The target was a DUF4333 domain-containing protein from Mycobacteriaceae, possibly just one domain of it. Its binding site combined the edge of a β-strand, one face of a helix and the loop following that helix.

Target sequence: MLAVEAVALLVGISMLRTSKTIELDINQAQRGVEQVLTDTVSGYGVTNISNVRCNGGVNPPVKKDGTFKCEATVDGRQRQITVVFVDDGGTYEVGGPTG

Starting design, a 92-residue minibinder: QQRRQRKLSRRQWRKIRRHLRALRRRLRRRRGGGATIHVAMQLNDDDDGDPLWVVISATRDDDDDEIEFRFTVYDNPGKGFSEVWRQPLSDD

In the starting complex, the binder's first strand paired with the target's strand through backbone hydrogen bonds to Y92 and V94. Its second and third strands lay against the target's helix, around Q35 and V36, and the target's loop, around D39 and S42. Its second helix reached target D87, T91 and E93.

All structures and changes in binding described here came from computation, not from measurement. Each trial was made on, and compared with, the best design so far, called the baseline. Replacements were always in the binder.

## Trial 1: position 72

Replacing T with H at position 72, in the third strand, was predicted to be strongly deleterious. Histidine gained a hydrogen bond to target D39 but lost threonine's side-chain bond to target S42, and binder R70 no longer rested against target V41 and S42. The ring was probably too bulky to sit so close to this loop, and threonine stayed.

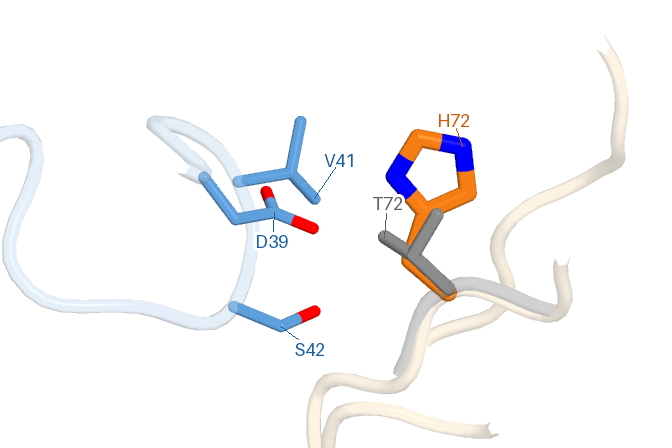
T to H at position 72 beside target D39, V41 and S42, with the old side chain in gray, the new one in orange and target residues in blue. Each close-up shows one of several predicted models, with close polar atoms joined by dashes; a bond that most other predictions lack is treated as absent in the text.

## Trial 2: position 77

P to G at position 77 was predicted to be neutral and was not kept. Neither residue held a steady contact with the target from this loop. A backbone hydrogen bond appeared between binder S57 and target S42, with no evident benefit.

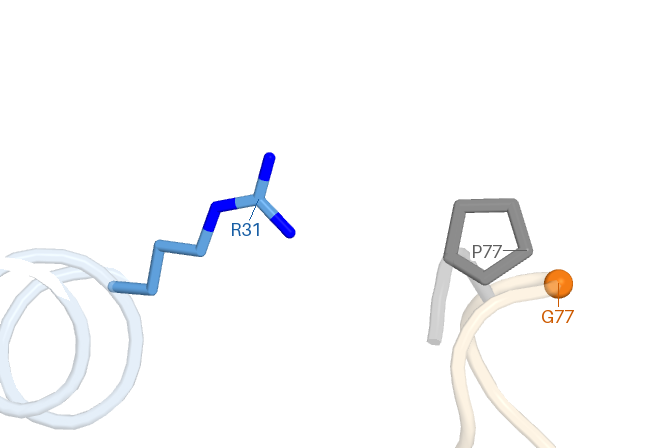
P to G at position 77, with target R31.

## Trial 3: positions 53, 67 and 72

Three replacements came together: W to L at position 53, I to V at position 67 and T to S at position 72. The result was expected to be a stronger binder and became the baseline.

In the second strand, tryptophan had leaned on target Q28 and Y92, whereas leucine settled against G32 and Q35 of the target's helix. Glycine leaves a hollow on a helix surface that a leucine can cover. Position 67, in the third strand, had no steady target contact before or after. Serine at position 72 preserved the hydrogen bonds to target S42 and added one to target D39, while binder Y74 gained one to target Q35. Better fit at either the helix or the loop could have helped, but no single replacement could be credited.

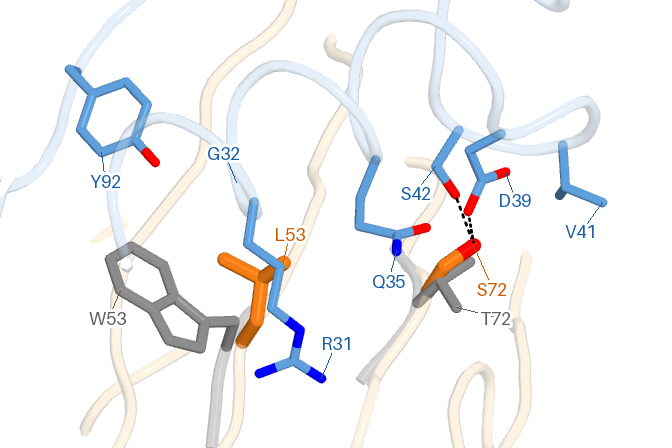
T to S at position 72 and W to L at position 53, with target residues including G32, Q35, D39, S42 and Y92.

## Trial 4: position 77

On the new baseline, P to G at position 77 was again predicted to be neutral. The position still made no lasting target contact, and the interface seemed indifferent to rigid proline or flexible glycine there. Proline remained.

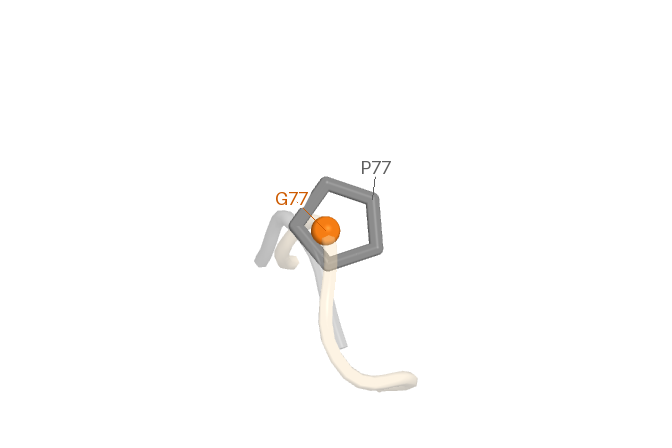
P to G at position 77, with no target residue near enough to draw.

## Trial 5: position 74

With Y to A at position 74, in the third strand, the design was expected to be a weaker binder. Tyrosine had lain against target Q35 and hydrogen-bonded to both Q35 and D39, and alanine reached neither. Losing the ring and its hydroxyl probably outweighed a new contact between binder H38 and target V36. The baseline stood.

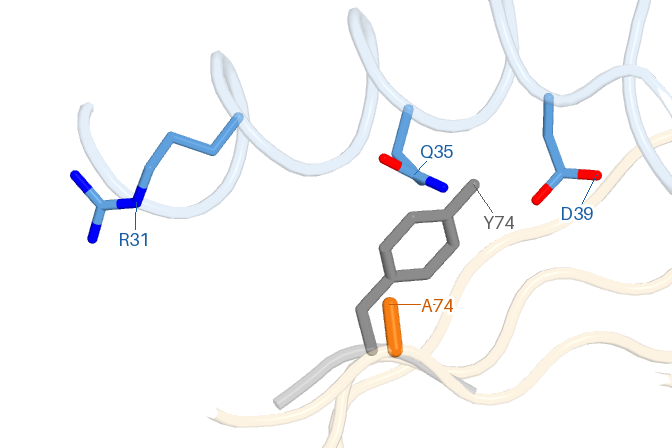
Y to A at position 74, with target R31, Q35 and D39.

## Trial 6: position 51

The prediction for P to K at position 51 was neutral, and proline stayed. Both residues only grazed target Q28 from a binder loop, and the added positive charge found no partner on the target.

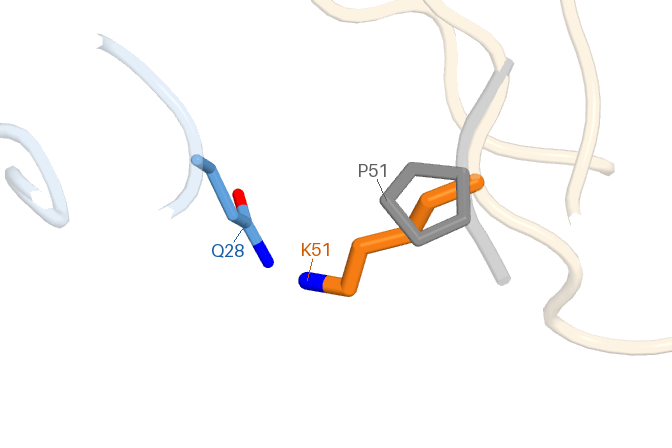
P to K at position 51, with target Q28.

## Trial 7: position 56

I to Y at position 56, in the second strand, was predicted to be deleterious and was dropped. Either side chain had only marginal contact with target S42, so direct contacts did not explain the result. Elsewhere, binder V39 lost touch with target T91, and binder R70 exchanged its backbone hydrogen bond to target S42 for a bond to the backbone of target V41. The larger ring may have disturbed the binder's own packing.

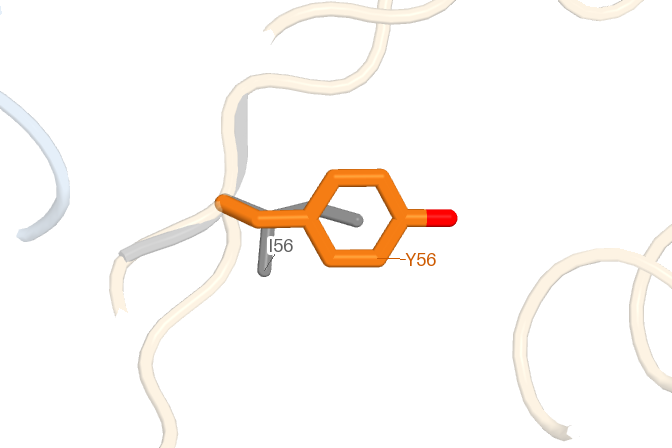
I to Y at position 56, with no target residue close enough to show.

## Trial 8: position 40

A to L at position 40, in the first strand, was expected to give a weaker binder. Leucine retained alanine's backbone pairing and contact with target Y92 and also reached target G32 and V36. However, binder H19 came away from target T91, and binder R26 lost its salt bridge to target E93. The extra bulk plausibly shifted the binder, gaining local contact at the expense of its second helix. Alanine was retained.

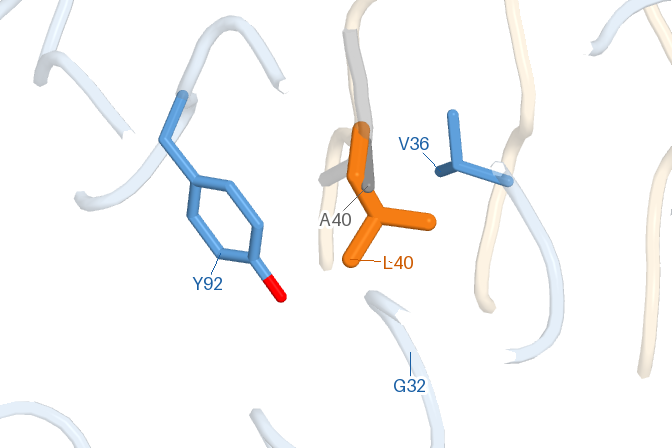
A to L at position 40, with target G32, V36 and Y92.

## Trial 9: position 30

Changing R to Y at position 30, in a loop, was predicted to be neutral. Arginine's salt bridge to target E93 gave way to a glancing contact, which suggested that this charge pair was dispensable. Exposed salt bridges often contribute little because water competes for both partners. The baseline was unchanged.

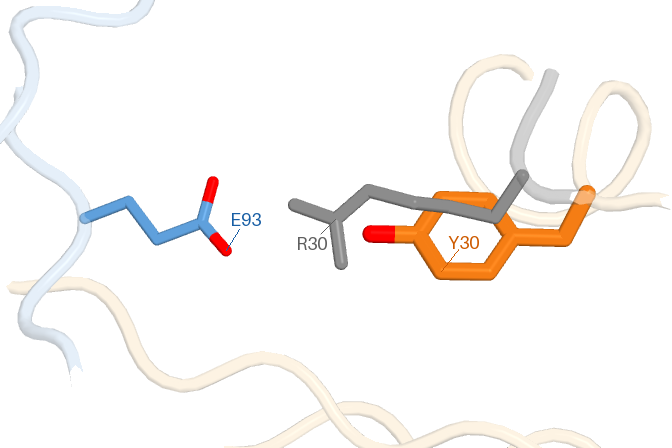
R to Y at position 30, with target E93.

## Trial 10: position 74

Y to H at position 74 was predicted to be deleterious, so tyrosine stayed. Histidine still touched target Q35 and bonded to target D39, but the hydrogen bond to Q35 disappeared. Binder R70, F71 and S72 also lost their backbone bonds to target S42, although new bonds joined binder V55 to target S42 and binder H19 to target D87. Taken with the alanine result, this suggested that tyrosine's full reach helped seat the third strand.

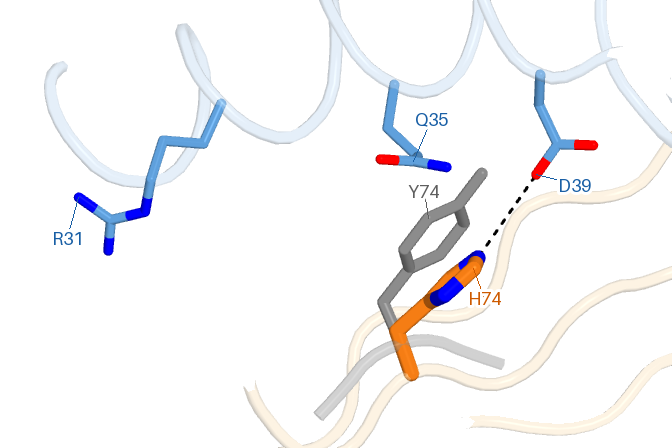
Y to H at position 74, with target R31, Q35 and D39.

## Trial 11: position 38

A design with H to N at position 38, in the first strand, was expected to bind about as well as the baseline and was not adopted. Histidine had bonded to the backbone of target S42 and touched target G43 and Y44. Asparagine's side chain touched and hydrogen-bonded to Y44 alone. Both kept the backbone pairing with target V94, which may have mattered more than the choice of polar side chain.

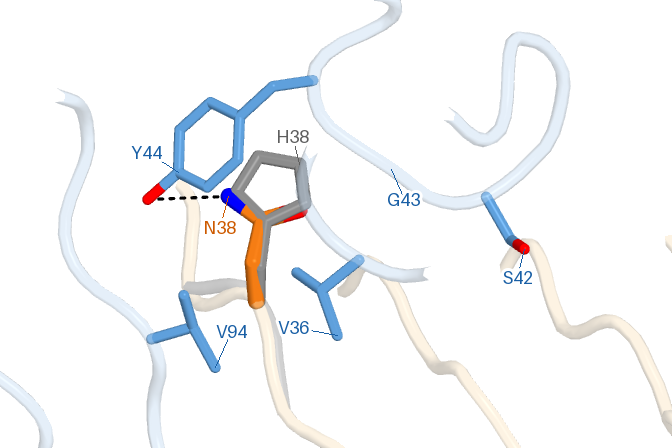
H to N at position 38, with target V36, S42, G43, Y44 and V94.

## Trial 12: position 57

S to P at position 57, in the second strand, was expected to make a much weaker binder and was discarded. Proline still met target S42, but binder H19, V39 and V55 lost contact with target T91, Y92 and Q35, respectively. Proline lacks a backbone NH and fits poorly within a β-sheet, so a distorted strand was a likely cause of these scattered losses.

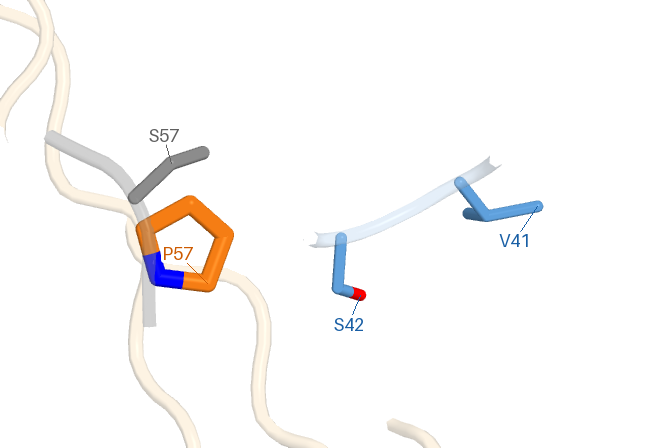
S to P at position 57, with target V41 and S42.

## Trial 13: position 19

H to M at position 19, in the second helix, was predicted to be beneficial and entered the baseline. Methionine gave up histidine's hydrogen bond to target T91 but stayed against that residue. Its flexible, nonpolar chain may have suited threonine's methyl group while avoiding the cost of stripping water from a polar ring.

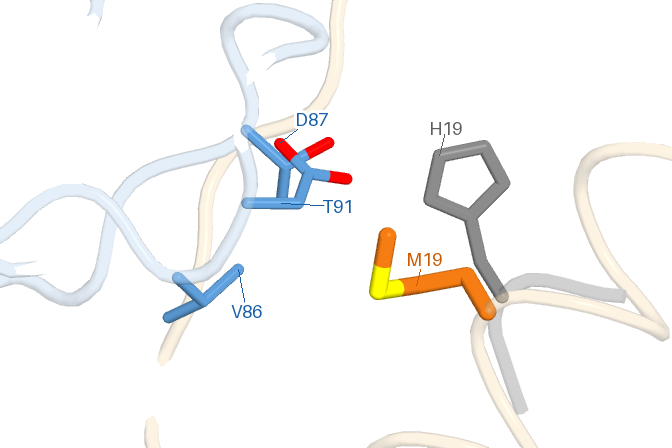
H to M at position 19, with target V86, D87 and T91.

## Trial 14: position 35

A to P at position 35 was predicted to be neutral and was not carried forward. Neither residue engaged the target from this spot early in the first strand. Binder H38 gained contact with target V36 and a hydrogen bond to target Y44, and binder K79 formed a salt bridge with target D39, yet these brought no clear predicted advantage.

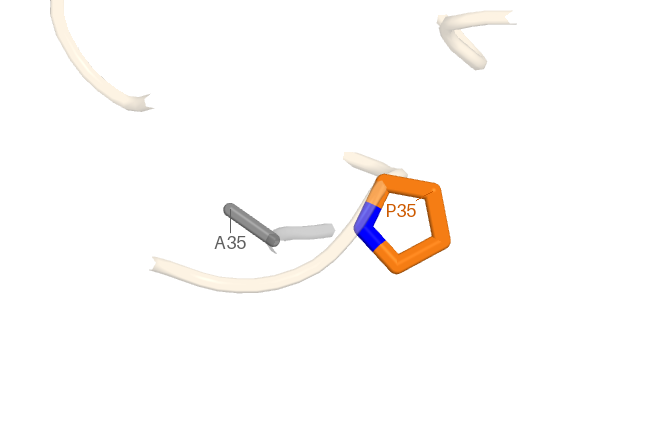
A to P at position 35, with no target residue near enough to draw.

## Trial 15: position 51

Replacing P with D at position 51 left predicted binding about the same, and proline remained. Neither had a steady target contact. As with lysine earlier, this loop position appeared to tolerate a charge without profiting from it.

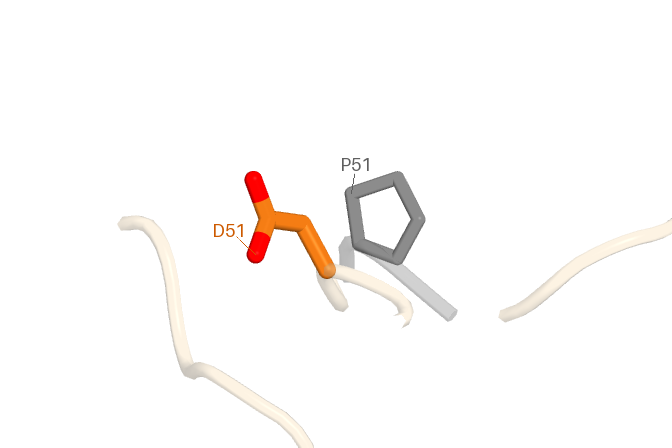
P to D at position 51, with no target residue close enough to show.

## Trial 16: position 91

D to A at position 91, in the binder's tail, was predicted to be neutral. Neither residue contacted the target steadily, which probably explained why removing the charge mattered little. Binder H38 picked up contact with target V36, but the baseline stood.

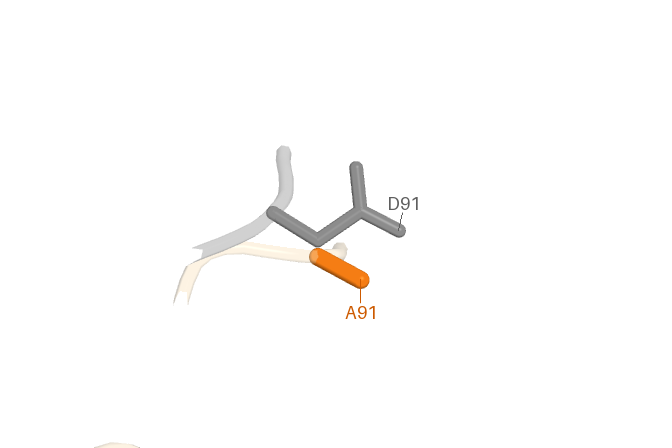
D to A at position 91, with no target residue within drawing range.

## Trial 17: position 80

With G to R at position 80, in the fourth strand, the design was expected to be a stronger binder and became the baseline. The contacts did not explain this. Neither residue held on to the target, and the hydrogen bond gained between binder H38 and target Y44 had also appeared in a neutral trial. Arginine may have steadied the strand, since glycine favors β-structure poorly, or complemented the acidic site from a distance.

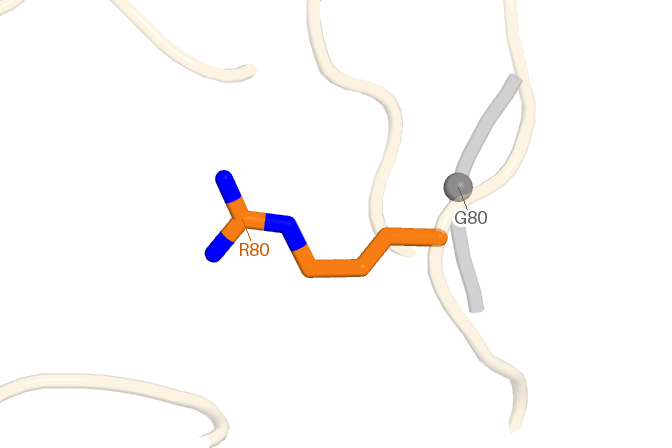
G to R at position 80, with no target residue near enough to draw.

## The resulting design

The best design overall combined H to M at position 19, W to L at position 53, I to V at position 67, T to S at position 72 and G to R at position 80. It was expected to be a much stronger binder than the starting design, and its interface was predicted with confidence.

Final sequence: QQRRQRKLSRRQWRKIRRMLRALRRRLRRRRGGGATIHVAMQLNDDDDGDPLLVVISATRDDDDDEVEFRFSVYDNPGKRFSEVWRQPLSDD

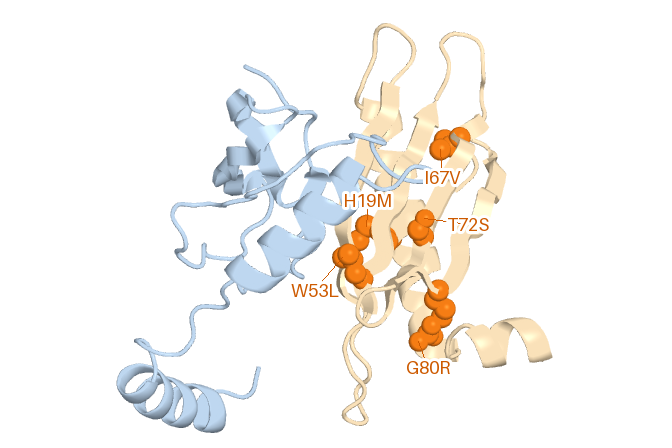
The whole final complex, with the target in pale blue, the binder in pale orange and side chains that differ from the start as orange spheres.

## What the predictions favored

Along the target's strand, the predictions favored backbone pairing from binder positions 38 and 40 to target V94 and Y92. Position 38 accepted histidine or asparagine, while position 40 did better with small alanine than with leucine. Binder I37, V39 and M41 lined this strand, and methionine was preferred to histidine at binder position 19, against target T91. Binder R26 and R30 paired with target E93, although R30 was replaceable.

At the target's helix and loop, the favored design placed aliphatic L53 and V55 across target G32, Q35 and V36. It had a small hydroxyl-bearing side chain at position 72 beside target D39 and S42, with several binder backbone groups also bonding to S42. Binder L53 and S72 were supported only as part of a combined replacement. At position 74, facing target Q35 and D39, tyrosine was preferred to both smaller residues tried.

Away from direct contact, arginine was favored over glycine at binder position 80, while the replacements at 35, 51, 77 and 91 made little difference. The predictions argued against added bulk at binder positions 40, 56 and 72, a shorter side chain at 74, and proline within the strand at 57.